The target is bacterial photoactive yellow protein.

Target sequence: MTQTVAEPDVSPGRQETNSRDLPGPFAAPDLFDWLIVAAASDLDTLPYGVIAMDLDGVVLAYNSAESKYAGLGVERVLGRNFFSNVAPCMNNFMVAHRFQTEVDLDVIIDYVLTLRMKPQKVQLRLLKRSDVSRMYLIVQRRT

Starting minibinder: MSYREIARIIIRIYRRLQRIQQEIEAEGDDSPEVRRIAKIIMKLQLELNRLLDEVVEAIEEEEQ

Every structure and binding effect described here is predicted by computation, not measured.

What happens to affinity for the target when Q21T/D53S/E60A is introduced into the binder? Predicted affinity falls, and the starting design stays. Binder Gln21 lay against target Asn92 and Phe93 and hydrogen-bonded to the Phe93 backbone, while binder Asp53 and Glu60 formed salt bridges with target Arg142 and Lys121, respectively. The shorter, neutral replacements may forfeit these links, but the variant cannot be placed reliably, and no single mutation can be blamed.

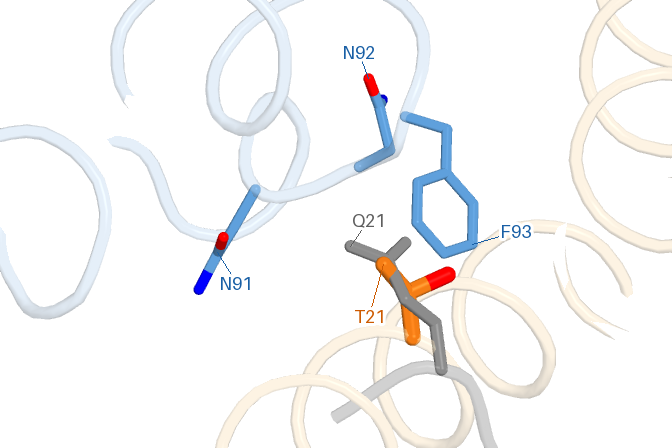
Q21T is shown beside target Asn91, Asn92 and Phe93, with the old side chain gray, the new one orange and target residues blue. In every panel, a dashed line is a polar contact in that particular model; the text goes by what most predictions agree on, which may be fewer bonds.

Does A38L disrupt the binder's association with the target? No, association is predicted to improve, and the mutation is kept. Ala38, on the binder's second helix, only grazed target Phe93. Leucine rests against the ring, probably burying more nonpolar surface. Binder Gln18 and Gln22 also gain contact with target Asn91.

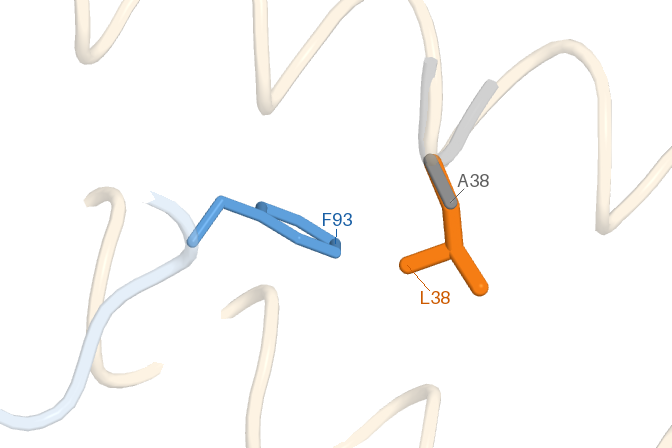
A38L is shown with target Phe93.

Would M42E disrupt binding to the target? No, it is expected to enhance binding, and it joins the best design so far. Methionine and glutamate both lie against target Phe93, glutamate presumably through its carbon stem. Binder Gln18 loses its links to target Pro88 and Asn91, so the contacts do not explain the gain.

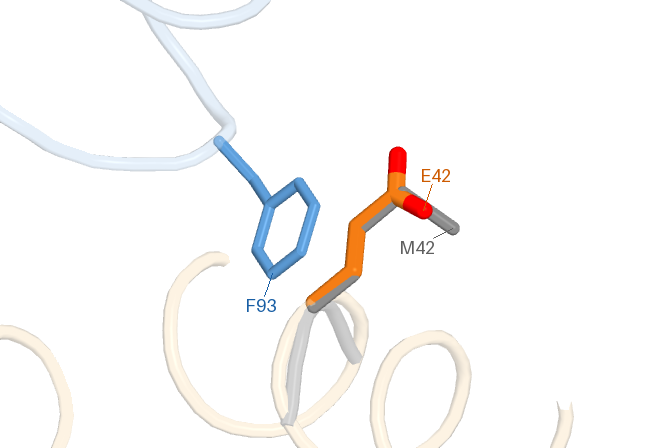
M42E is shown with target Phe93.

Does E25I impair binding to the target? Yes, predicted binding is severely impaired, so Glu25 stays. This first-helix residue only brushes target Phe93 and His97 in the best design so far, and isoleucine makes no steady contact. Binder Gln21 also slips off target Asn92. This edge of the interface may prefer a polar side chain, though such light contacts hardly account for the loss.

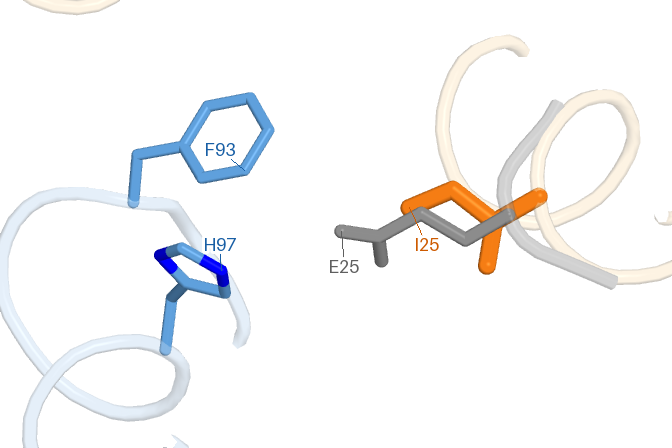
E25I is shown with target Phe93 and His97.

Is the D53N variant expected to keep, gain or lose binding? It is likely to lose a great deal, and is dropped. In the best design so far, binder Asp53 forms a salt bridge with target Lys121. Asparagine still touches that lysine but is neutral. Giving up the charge pair with no new nonpolar contact in return may be the cost, despite new backbone hydrogen bonds elsewhere.

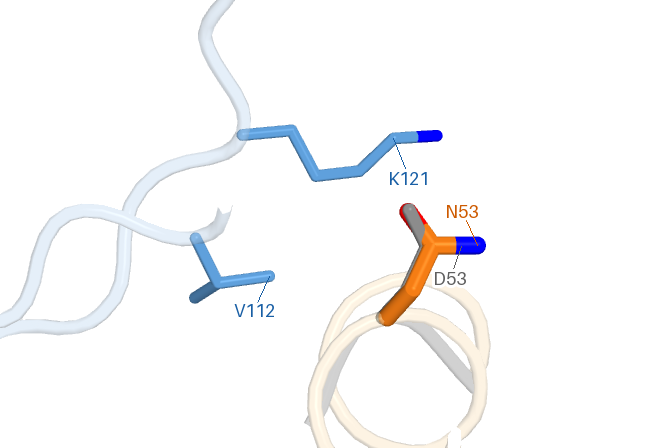
D53N is shown with target Val112 and Lys121.

What happens to affinity when I11Y is introduced? Modelled affinity falls steeply, and Ile11 stays. This first-helix isoleucine nestles against target Thr114, Met117 and Pro119. The variant has no trustworthy pose, but a large ring with a polar tip plausibly fits that mostly nonpolar patch poorly.

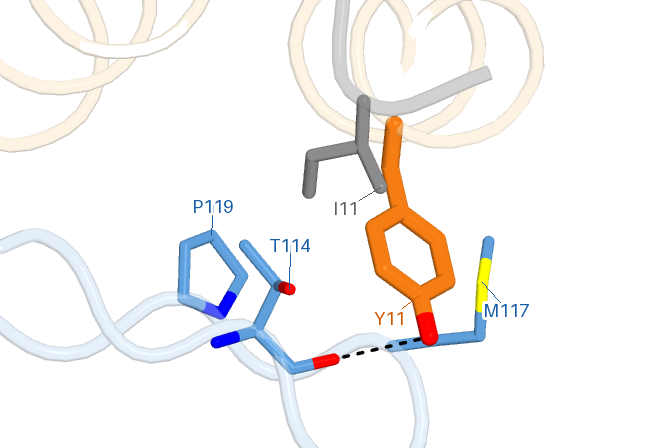
I11Y is shown with target Thr114, Met117 and Pro119.

Does Q21D disrupt association? Yes, association is predicted to weaken, so the mutation is discarded. Aspartate at binder position 21 still touches target Phe93, but loses glutamine's hydrogen bond to that residue's backbone and its contact with target Asn92. It is probably too short, and it lacks an amide to donate a hydrogen bond.

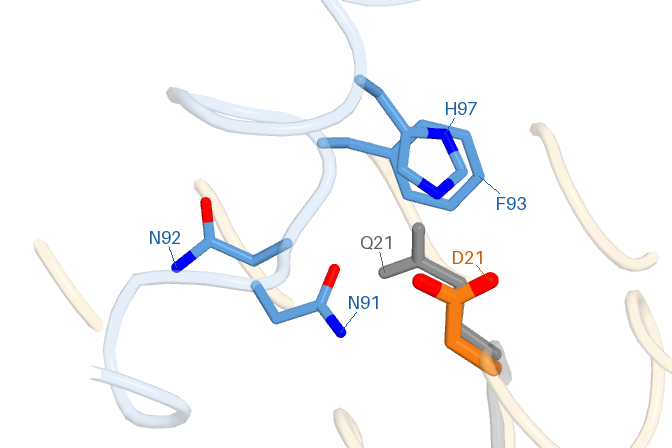
Q21D is shown with target Asn91, Asn92, Phe93 and His97.

Would Q45E disrupt binding? No, predicted binding looks undisturbed, and with no clear gain Gln45 stays. Glutamate at this second-helix position preserves both the contact with target Phe93 and the hydrogen bond to its backbone, and also touches target Asn92. Shape may matter more than charge here.

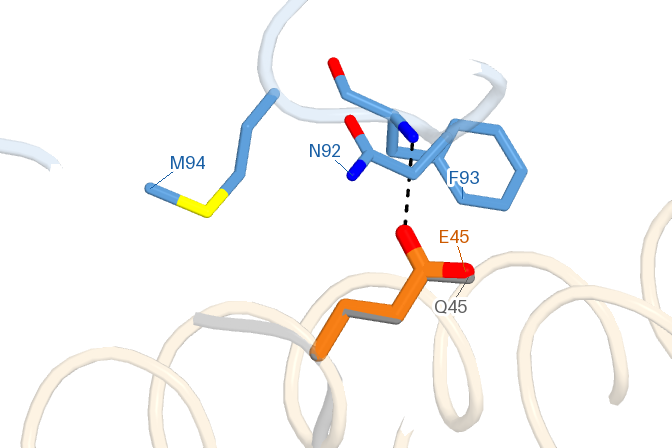
Q45E is shown with target Asn92, Phe93 and Met94.

Does E42V/V56T/E60D impair binding? Yes, computed binding is badly impaired, and the set is rejected. Binder Glu42 lay against target Phe93, binder Val56 met target Pro119 and Lys121, and binder Glu60 grazed that lysine. The mutations shorten both acidic positions and put a hydroxyl into a nonpolar contact. Any of these could hurt, and the variant's placement is too uncertain to say which.

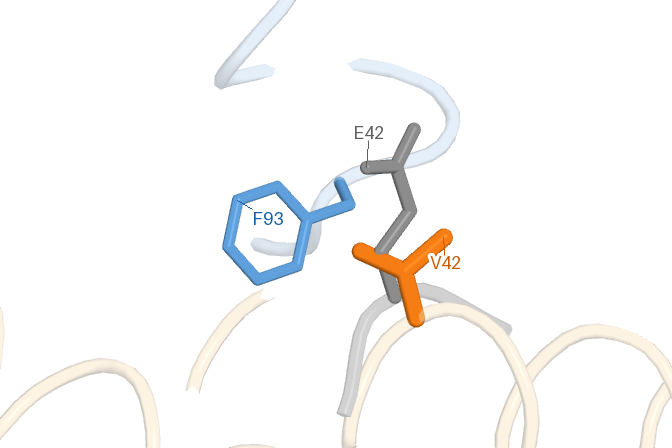
E42V is shown with target Phe93, with the variant laid onto the earlier design's pose.

Is the E25Q/P32R variant expected to keep, gain or lose binding? It is likely to gain, and both mutations are carried forward. Binder Gln25 brushes target Phe93 and His97 as glutamate did, and position 32 has no steady target contact before or after. Binder Gln18 trades a hydrogen bond to the backbone of target Cys89 for bonds to Pro88 and Asn92. The benefit may be indirect, and neither mutation can claim it alone.

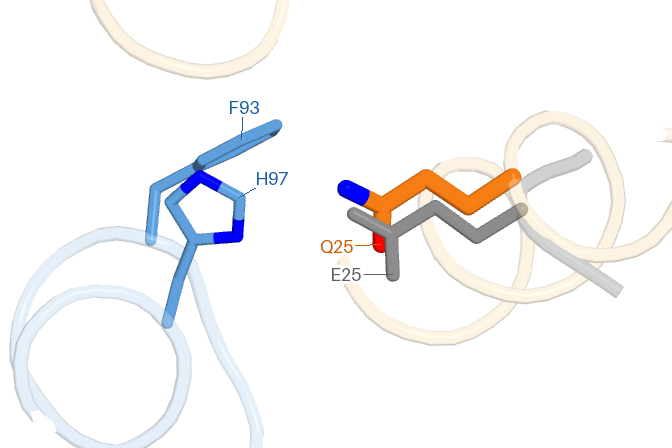
E25Q is shown with target Phe93 and His97.

What happens to affinity when L46V/N49W is introduced? Predicted affinity drops sharply, and neither mutation is kept. Binder Leu46 only skimmed target Met94, but binder Asn49 fitted against target Met94, Tyr111 and Val112 and hydrogen-bonded to the Val112 backbone. Tryptophan may be too bulky there, although the variant has no dependable pose and valine could contribute.

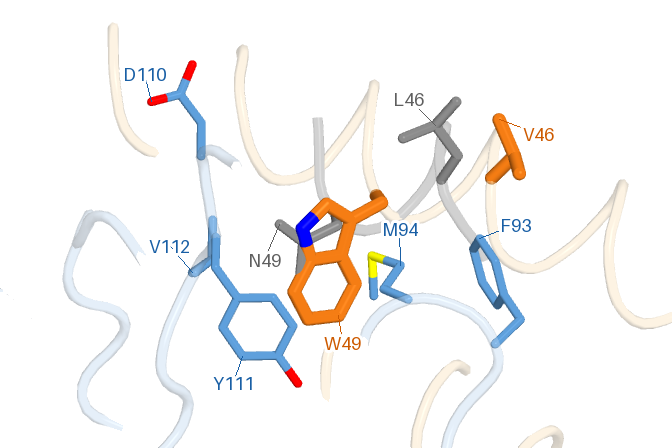
N49W and L46V are shown with target Phe93, Met94, Asp110, Tyr111 and Val112.

Does Q18I disrupt association? No, association is predicted to strengthen, giving a new best design so far. Gln18, on the binder's first helix, hydrogen-bonded to target Asn92 and the Pro88 backbone. Isoleucine instead sits against target Cys89 and Asn92, while binder Tyr14 gains a hydrogen bond to target Tyr111 and contact with Thr114. A snug nonpolar fit seems to outweigh hydrogen bonds that water could also supply.

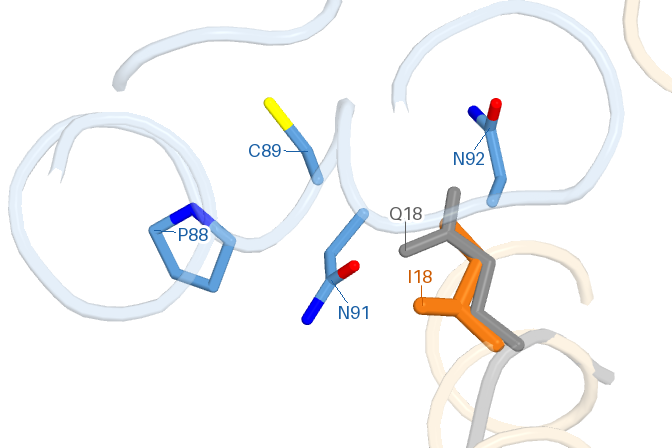
Q18I is shown with target Pro88, Cys89, Asn91 and Asn92.

Would Y14F/R15K/E42T disrupt binding? Yes, binding is expected to suffer greatly, and the set is dropped. Without its hydroxyl, binder position 14 loses hydrogen bonds to target Asn92 and Tyr111. Binder Lys15 only grazes target Met117, where arginine rested, while binder Thr42 still meets target Phe93. Binder Gln21 and Gln22 lose hydrogen bonds to the target backbone too, suggesting a general loosening with no single proven cause.

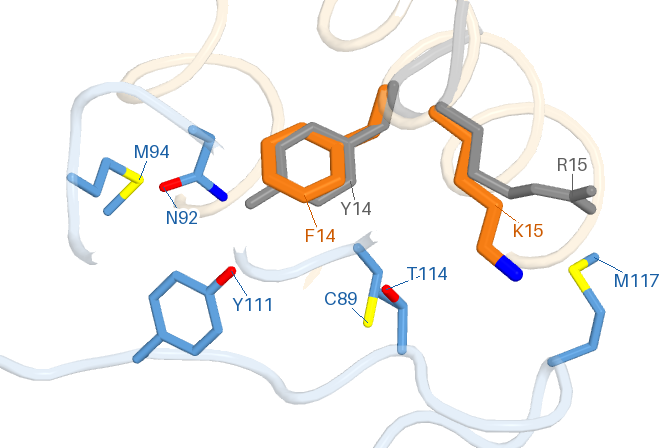
Y14F and R15K are shown with target Cys89, Asn92, Met94, Tyr111, Thr114 and Met117.

Does E42V/E60Y impair binding? Yes, modelled binding is heavily impaired, so both glutamates stay. Binder Tyr60 leans on target Lys121 and Thr143 but cannot reproduce glutamate's salt bridge to the lysine. Binder Val42 still touches target Phe93, while nearby Gln45 loses its hydrogen bond to the Phe93 backbone. The missing charge pair could be responsible, as could valine, whose early-branching side chain suits helices poorly.

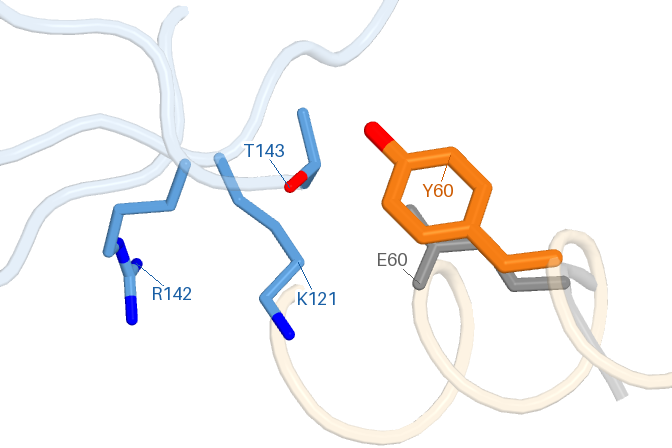
E60Y is shown with target Lys121, Arg142 and Thr143.

Is the R12N variant expected to keep, gain or lose binding? It is likely to keep it, and the best design so far stands. Either side chain at binder position 12 only skims target Met117, so little seems to depend on it.

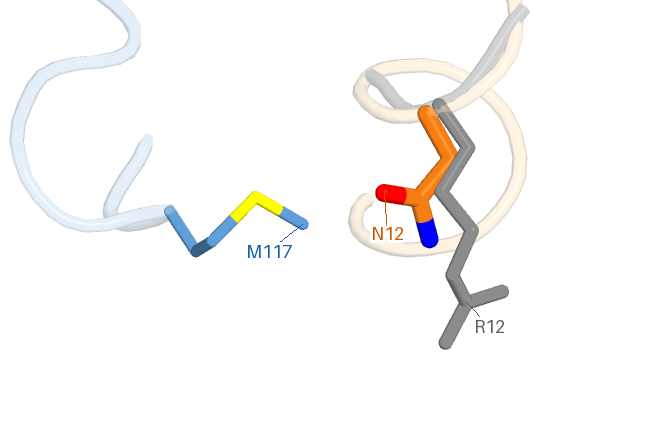
R12N is shown with target Met117.

What happens to affinity when R8I is introduced? Predicted affinity holds steady, and Arg8 stays. Like arginine, isoleucine at this first-helix position only brushes target Met117, probably too lightly for its nonpolar character to help.

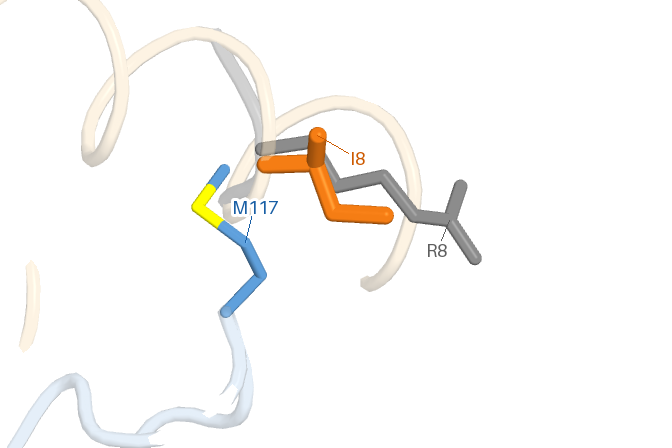
R8I is shown with target Met117.

Does I11V/L38A/E57Q disrupt association? Yes, predicted association is strongly disrupted, and the set is rejected. Binder Val11 keeps target Thr114 but no longer reaches Met117 or Pro119. Binder Ala38 still touches target Phe93, but undoes an earlier favorable mutation. At binder position 57, a salt bridge to target Lys121 becomes a neutral hydrogen bond. All three may contribute.

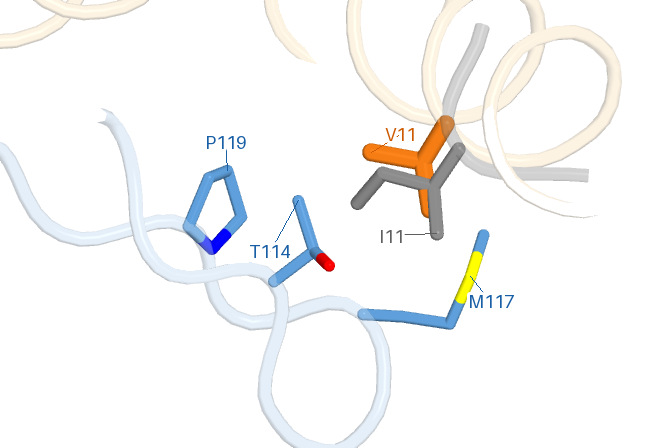
I11V is shown with target Thr114, Met117 and Pro119.

Would Y14Q/Q22H/D53I disrupt binding? No, it is computed to enhance binding, and all three mutations are kept. Binder Gln14 gives up tyrosine's hydrogen bonds and only grazes target Thr114, while binder His22 retains the bond to the backbone of target Asn91. Binder Asp53, here paired with target Arg142, gives way to an isoleucine lying against target Asp110 and Val112, and binder Asn49 gains a hydrogen bond to the Asp110 backbone. Nonpolar contact may repay the lost charge in a way asparagine could not, but this trial does not isolate it.

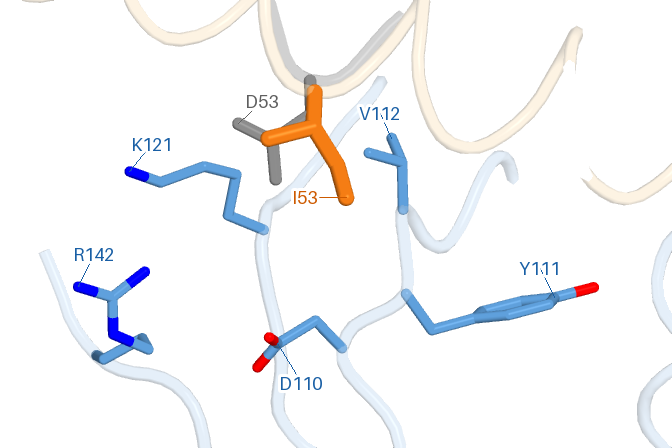
D53I is shown with target Asp110, Tyr111, Val112, Lys121 and Arg142.

Does R15L impair binding? No, predicted binding is left about intact, and Arg15 stays. Binder position 15 exchanges arginine's contact with target Met117 for leucine's with target Cys89, apparently an even trade.

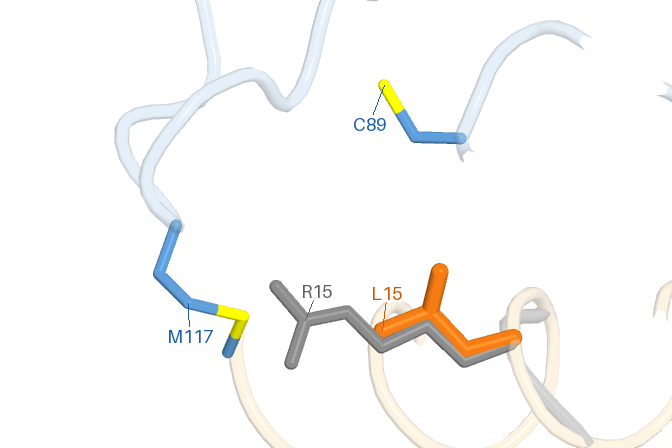
R15L is shown with target Cys89 and Met117.

The best design overall carries Y14Q/Q18I/Q22H/E25Q/P32R/A38L/M42E/D53I. It is predicted to bind far better than the starting design, with a confidently modelled interface.

Final sequence: MSYREIARIIIRIQRRLIRIQHEIQAEGDDSREVRRILKIIEKLQLELNRLLIEVVEAIEEEEQ

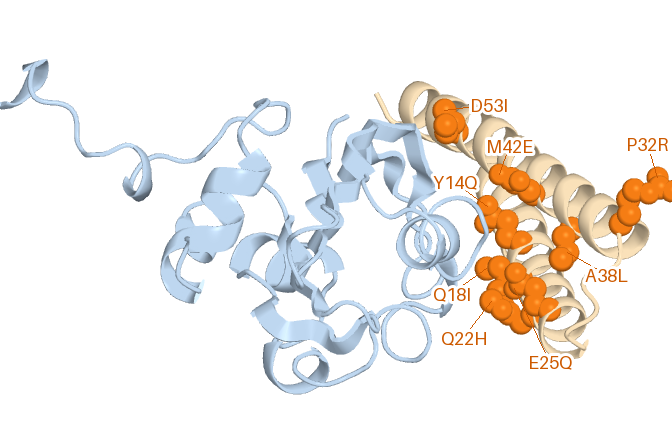
The final complex is shown with the target pale blue, the binder pale orange and the mutated side chains as orange spheres.

The predictions favor a binder that surrounds target Phe93 with Leu38, Ile41, Glu42 and the long polar side chains Gln21 and Gln45. They favor isoleucine at binder position 11, against target Thr114, Met117 and Pro119, and at position 18, against target Cys89 and Asn92. Along the target strand holding Asp110 and Val112, the favored binder places a compact Asn49 that hydrogen-bonds to the backbone, with nonpolar Leu52 and Ile53 nearby. Binder Val56 and the acidic Glu57 and Glu60 meet target Lys121. Binder positions 8, 12 and 15 appear more tolerant.

The predictions argue against tyrosine at binder position 11, aspartate at 21, isoleucine at 25 and asparagine at 53. Less certainly, since these were tested only in combination, they discourage bulk at 49, valine or threonine at 42, and removing the charge at 57 or 60.